The target was a DUF2272 domain-containing protein from Rhodobacterales: MKKARGLSTICISLFAAQAALAQDIPTGCFSRVYDAQHLAAHPAQVVEAMWLNIYQEPEGGAEPSFWIGALLASQGHTGRDGYGGQIFSESGYCQDAAHCFVYCDGGGFALTRAEGDVIEITTSHMRVVSGSDCAADEGQATTLAEVPGEPTIYRLFRSEDHICARNE

The starting binder was a nanobody: EVQLVESGGGLVQPGGSLRLSCTTSTSLSTIKNTGWYRQAPGKQRELVASISDGGNTNYADSMKGRFTISRDNARNTVFLEMNNLTTEDTAVYYCNAFQVTADGRLGNYWGQGTQVTVSS

Co-folded model of the target and the binder:
């Protein structure tokens, strides 16, 4: 008798288990550095360091804004494109308590873990740029997703505010 | 804690040149990215130029061909050579240094700024 009842299709529906947490988005500065040993073990990784500031606009609604920056790695697609050692960044806004989007339809991330001073963000595409706002369509831009169509997870730790500071 | 000391700002006529210097209180070997940003009154801060520890440079489009960034690891100093200055280059120029320590801690440091004024 045949044992095959089917059913790779069920695994696709479990992909929704990557859904964002339904809770208040934490505010503050979160960051992480990936050392050389980590990067060597993960050759597709495009981020050497990341910092994320999540904040409330004084005149904004209930949903926070964010600013994210990354020191790009000399490996993966950012290494192949010659962006290693450069800092790319982007601003955006959050919705639905856990989803955050970069401006100009550049994708974003879901907050997939928030436990005290630790967060995890998950992205399948998040555009970051060197220096320009949305008009950098032909300028230097990249994504913080490592592999097209696959989720990338960044675990970040609450950090001192000066790490996320923009001198404004 | 890394301290950044900027110098070389001042008043210059249009078409003139200036060289800005930024000296770090620590070895540049721990500074992964460093560079210059500027902010004109009523405008947002913008990248001018940056340079990685491997020498990879990044210039804002409007600065290409006029400005040159370099680093001198022996003197822990980052330079910005600015040529063919116009009144649109008038701003406070800030040095930035992004540190990764040997034990994996992150530092993001800014100088106090130096004024560049391009005026007849």
């Amino acid at each position: 008798m045949k044992k095959a009842r089917g059913l790779s299709t069920i695994c696709i529906s479990l992909f929704a288990a990557q859904a964002a947490l339904a809770q208040d988005i934490p505010t503050g500065c979160f960051s992480r550095v990936y050392d050389a040993q980590h990067l060597a073990a993960h050759p597709a990784q495009v981020v050497e360091a990341m910092w994320l500031n999540i904040y409330q606009e004084p005149e904004g609604g209930a949903e926070p804004s964010f600013w994210i920056g990354a020191l790009l790695a000399s490996q993966g697609h950012t290494g192949r494109d010659g962006y290693g050692g450069q800092i790319f960044s982007e601003s955006g806004y959050c919705q639905d308590a856990a989803h955050c989007f970069v401006y100009c339809d550049g994708g974003g991330f879901a907050l997939t873990r928030a436990e005290g001073d630790v967060i995890e963000i998950t992205t399948s595409h998040m555009r970051v740029v060197s220096g320009s706002d949305c008009a950098a369509d032909e300028g230097q831009a990249t994504t913080l997703a490592e592999v097209p169509g696959e989720p990338t997870i960044y675990r970040l730790f609450r950090s001192e505010d000066h790490i996320c500071a923009r001198n404004e | 804690e890394v301290q950044l000391v900027e110098s070389g700002g001042g008043l210059v006529q249009p078409g003139g040149s200036l060289r800005l210097s930024c000296t770090t209180s620590t070895s540049l070997s721990t500074i992964k990215n460093t560079g210059w940003y500027r902010q004109a009154p009523g405008k947002q801060r913008e990248l001018v130029a940056s340079i990685s520890d491997g020498g990879n440079t990044n210039y804002a489009d409007s600065m290409k061909g006029r400005f040159t960034i370099s680093r001198d690891n022996a003197r822990n100093t980052v330079f910005l050579e600015m040529n063919n200055l116009t009144t649109e280059d008038t701003a406070v120029y800030y040095c930035n240094a992004f540190q990764v320590t040997a034990d994996g801690r992150l530092g993001n440091y800014w100088g106090q700024g130096t004024q560049v004024t391009v005026s007849s």

Residues are numbered sequentially along each chain, not by an antibody scheme. All structures and outcomes came from computation, and none from experiment.

The site lay mostly on the target's strands and loops. The binder's CDR3 laid Phe98, Val100 and Leu106 across a hydrophobic surface formed by target Val33, Trp51, Ile87 and Ile163. In CDR1, Lys32 made a salt bridge with target Glu48, while binder Asn33, Asn56 and Asn108 hydrogen-bonded to the target's backbone. Framework residues Arg45 and Trp110 rested against target Asn167.

The first design, Leu106Phe in CDR3, lowered predicted affinity. Leucine had sat against target Val33 and Ile163, and phenylalanine also reached Ser31 and Trp51. However, binder Asn108 lost its hydrogen bond and packing with target Ile163, suggesting that the ring fitted only at a neighbour's expense.

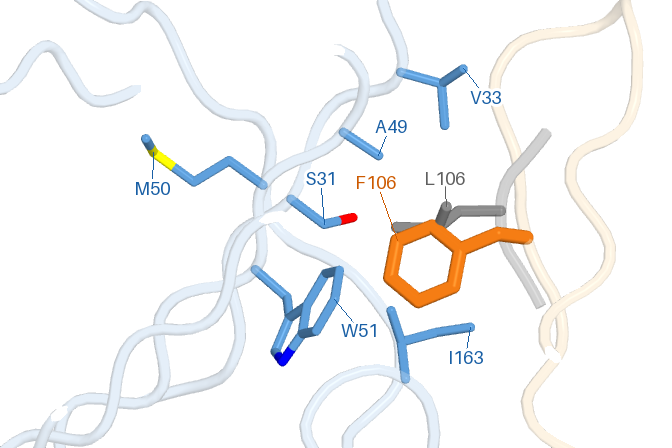
Leu106Phe, with the old side chain in gray, the new one in orange, and target residues including Ser31, Val33, Trp51 and Ile163 in blue. The close-ups each come from a single predicted structure, whose polar contacts are dashed; the text goes by what most predictions agree on, which may be fewer bonds.

Phe98Gly, also in CDR3, was a predicted loss. The ring had packed against target Trp51 and Ile87, whereas glycine only grazed Ile87. The binder shifted and found other contacts, including Val100 against target Trp51, but its Asn33 let go of target Gly85 and Ile87. A side chain at 98 probably helped seat the nanobody.

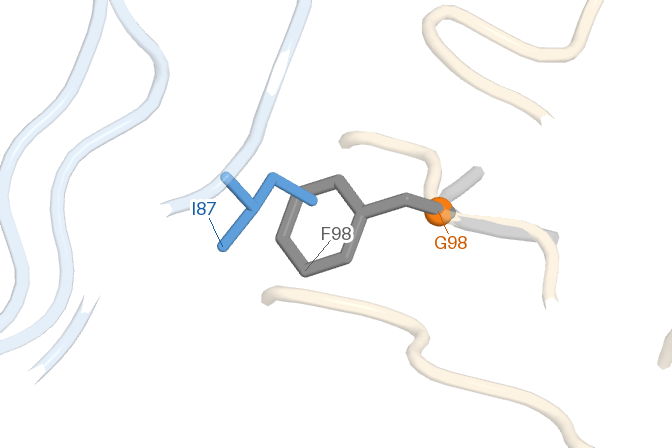
Phe98Gly beside target Ile87, with the old binder superimposed on the new pose.

With Asn33Ser in CDR1, the binder was far less likely to bind, by the model. Serine kept the contact with target Ile87 but lost the hydrogen bond to the Gly85 backbone, probably because it was too short. A new contact between binder Asp61 and target Glu138 did not compensate.

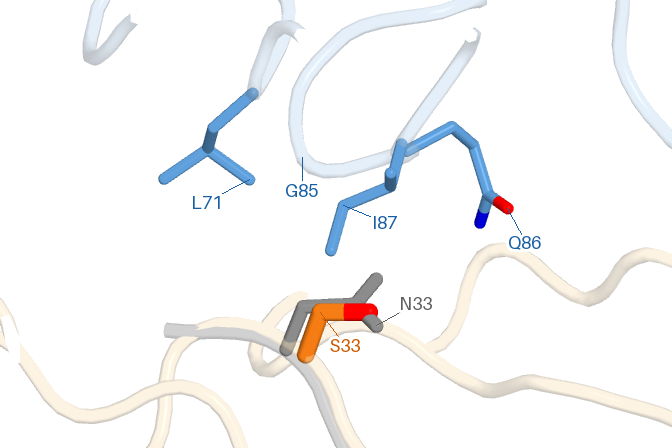
Asn33Ser with target Leu71, Gly85, Gln86 and Ile87.

Asn58Lys in CDR2 was predicted to be deleterious. Like asparagine, lysine lay against target Gln86, and it added packing and a hydrogen bond with Gln140. These contacts did not explain the loss.

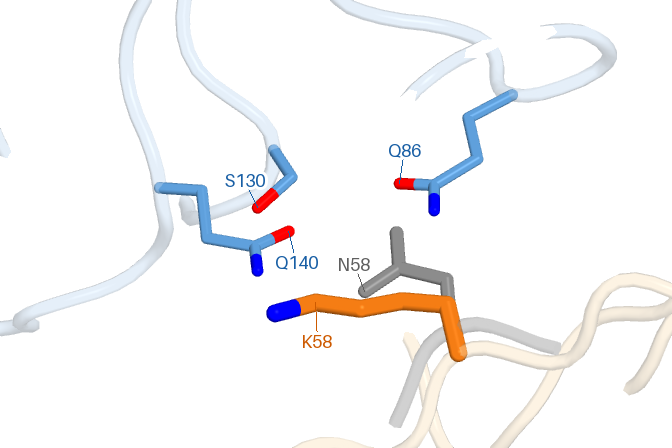
Asn58Lys with target Gln86, Ser130 and Gln140.

Predicted affinity fell with Asn108Leu in CDR3. Asparagine had rested on target Ile163 and bonded to its backbone. Leucine, whose side chain cannot form hydrogen bonds, only brushed Ile163 and Ala165, so the amide seemed to matter more than size.

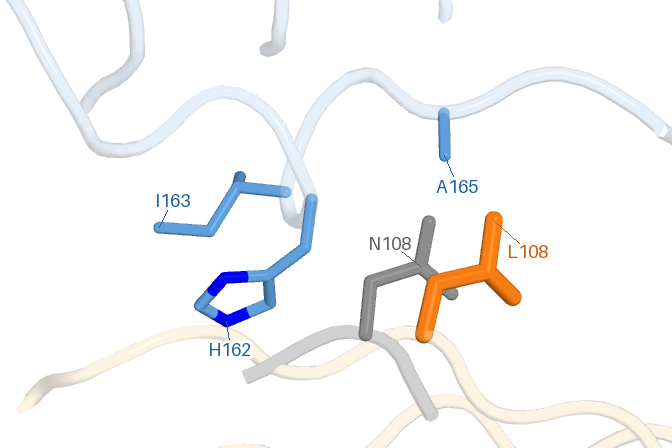
Asn108Leu near target His162, Ile163 and Ala165.

Arg105Glu, a charge reversal in CDR3, was predicted to be neutral. Arginine had made no lasting contact, and glutamate scarcely reached target Val33. The position was probably too peripheral for its charge to count.

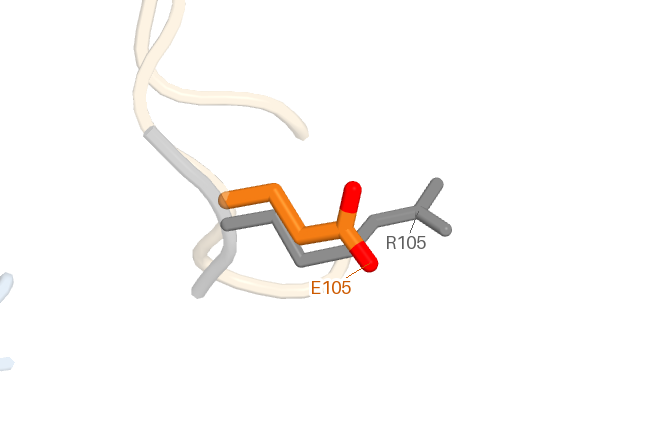
Arg105Glu, with no target residue close enough to draw.

Leu106Ile left predicted affinity about the same. Both isomers packed against target Val33 and Ile163, consistent with one hydrophobic side chain standing in for another of equal size. The starting nanobody remained the running best.

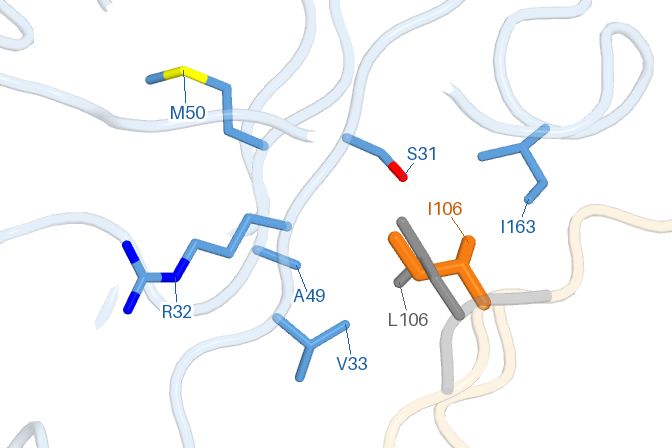
Leu106Ile among target residues including Val33, Ala49 and Ile163.

Gly104Leu in CDR3 brought a predicted gain. Glycine had hardly touched target Val33, while leucine settled against both Val33 and the loop residue Asp35. The added side chain plausibly extended the buried surface at the edge of the hydrophobic patch. This design became the running best, and Leu104 was carried forward.

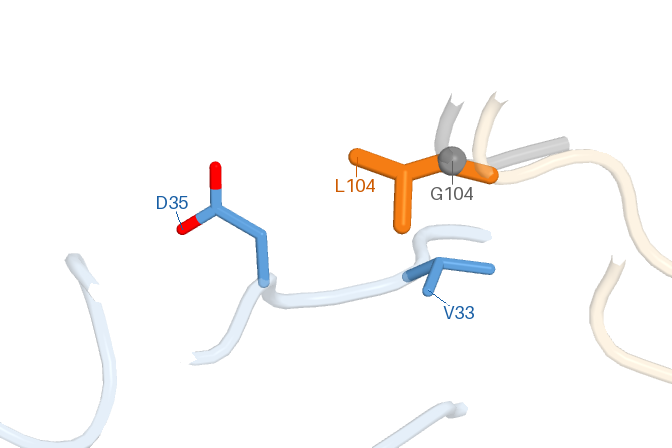
Gly104Leu with target Val33 and Asp35.

On this new background, Leu106Ile was again predicted to be neutral. Packing with target Val33 and Ile163 persisted. Binder Asn108 lost a hydrogen bond that it made to the target Ala165 backbone in the running best, apparently at little cost. Leucine stayed at 106.

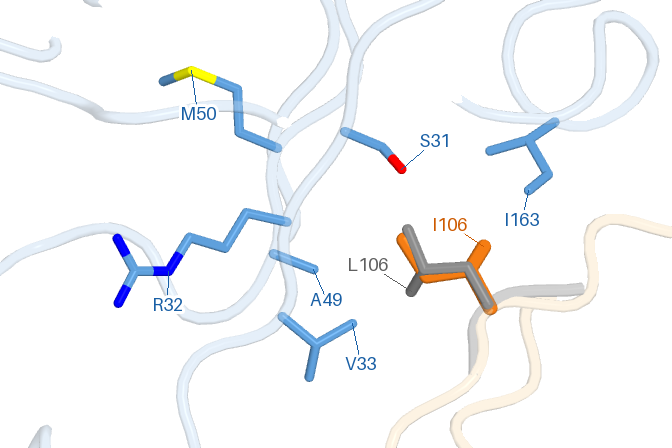
Leu106Ile on the Leu104 background, with target residues including Val33, Ala49 and Ile163.

Asn33Tyr made the binder less likely to bind, by the model. Tyrosine lay against target Gln86 and Ile87 but gave up the bond to the Gly85 backbone. Elsewhere, binder Ser50 and Asn56 gained hydrogen bonds to target Gln86, while binder Asp61 lost its bond to target Gly139. Both a smaller and a larger replacement had now broken the Gly85 bond and fared worse, suggesting that it mattered.

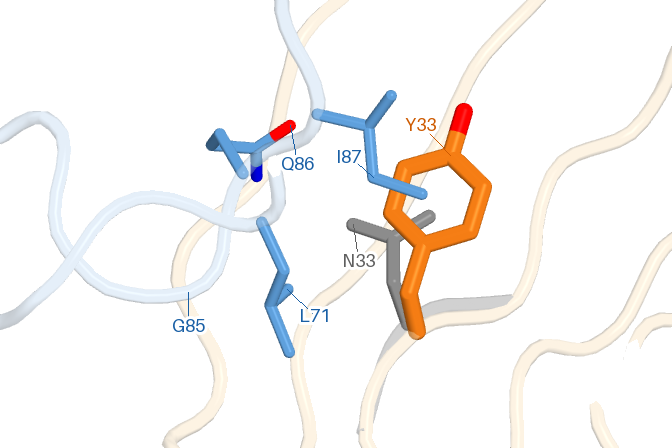
Asn33Tyr with target Leu71, Gly85, Gln86 and Ile87.

Ser52Arg in CDR2 produced a large predicted loss. Serine had tucked against target Gly85. Arginine kept that contact and hydrogen-bonded to Ser74 and the Gly84 backbone, but binder Asn56 lost its bonds to target Gly82 and Gly84, and binder Asp61 its bond to Gly139. The long side chain may have crowded Asn56 off the loop, and new framework bonds to target Ala165 and Arg166 did not make up the difference.

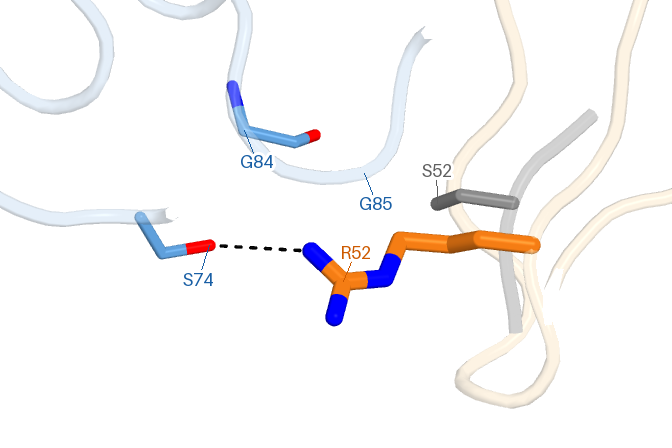
Ser52Arg with target Ser74, Gly84 and Gly85.

For Leu106Val, predicted affinity was far lower. Valine still touched target Val33 and Ile163, so the contacts alone did not account for the drop. Since isoleucine was tolerated and phenylalanine was not, the position may have had a narrow size preference, with valine filling too little space.

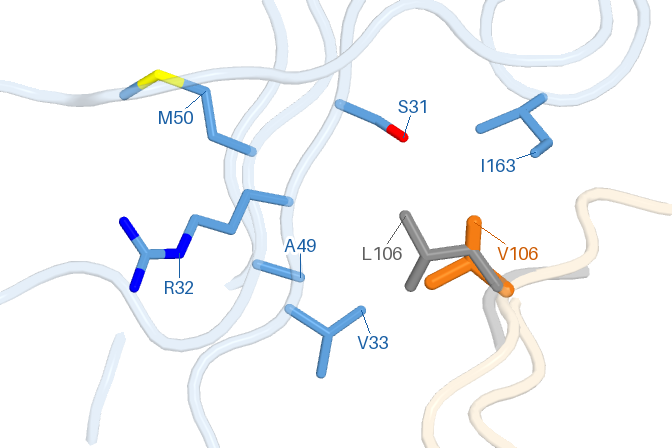
Leu106Val among target residues including Val33, Ala49 and Ile163.

Phe98Leu was predicted to be beneficial. Leucine retained the packing against target Trp51 and Ile87 and added Leu71. Binder Val100 regained a contact with target Val33 seen at the start, although binder Asn108 lost its bond to Ala165. Read alongside the glycine result, this suggested that 98 needed hydrophobic bulk, and that a branched chain fitted better than a flat ring. Leu98 joined Leu104 in the running best.

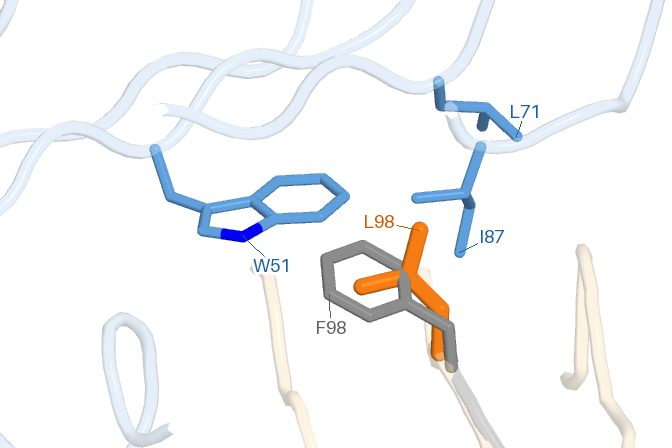
Phe98Leu with target Trp51, Leu71 and Ile87.

Gly107Leu in CDR3 lowered predicted affinity. Glycine had no stable target contact, and leucine only skimmed His162, though binder Leu106 now reached target Trp51. The contacts offered no clear cause, but the loop may have relied on glycine's flexibility.

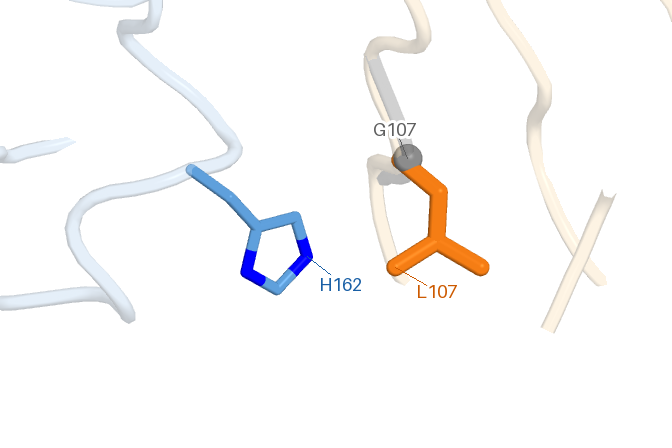
Gly107Leu near target His162.

Asn56Gln in CDR2 made little predicted difference and was not kept. The longer amide still bonded to the backbone of target Gly82 but no longer to Gly84. Binder Arg45 gained a hydrogen bond to the target Asn167 backbone, which may have offset that change.

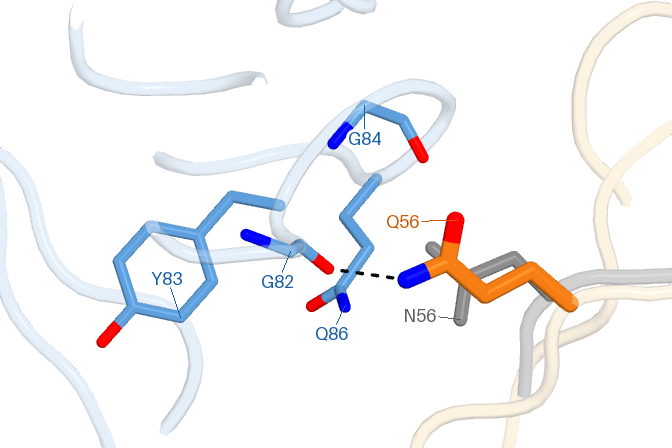
Asn56Gln with target Gly82, Tyr83, Gly84 and Gln86.

The best design overall was Phe98Leu/Gly104Leu, with a confidently modelled interface and far higher predicted affinity than the start: EVQLVESGGGLVQPGGSLRLSCTTSTSLSTIKNTGWYRQAPGKQRELVASISDGGNTNYADSMKGRFTISRDNARNTVFLEMNNLTTEDTAVYYCNALQVTADLRLGNYWGQGTQVTVSS

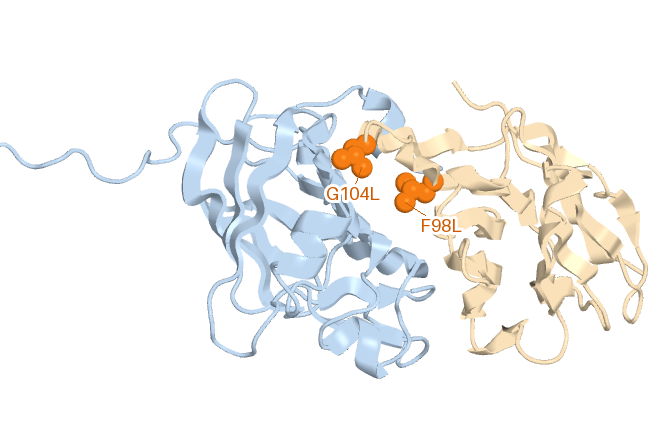
The whole final complex, with the target in pale blue, the binder in pale orange, and the Phe98Leu/Gly104Leu side chains as orange spheres.

Against this target, the predictions favor medium-sized aliphatic side chains in CDR3. Leucine suits binder position 98, against target Trp51, Leu71 and Ile87, and position 104, against Val33 and Asp35. Position 106 takes leucine or isoleucine against target Val33 and Ile163.

Around that core, they favor amides that reach the target's backbone: binder Asn33 to Gly85, Asn108 to Ile163, and asparagine or glutamine at 56 to Gly82. Binder Ser52, Asn58 and Gly107 each fared better than the replacement tried, while 105 tolerated either charge. The salt bridge from binder Lys32 to target Glu48 persisted but was never tested.

The predictions argue against removing the side chain at 98, shrinking or enlarging 106, giving up the amides at 33 and 108, adding bulk at 107, or placing long, positively charged residues at 52 and 58. Extra contacts alone are a poor guide, especially when they displace existing hydrogen bonds to the target's backbone.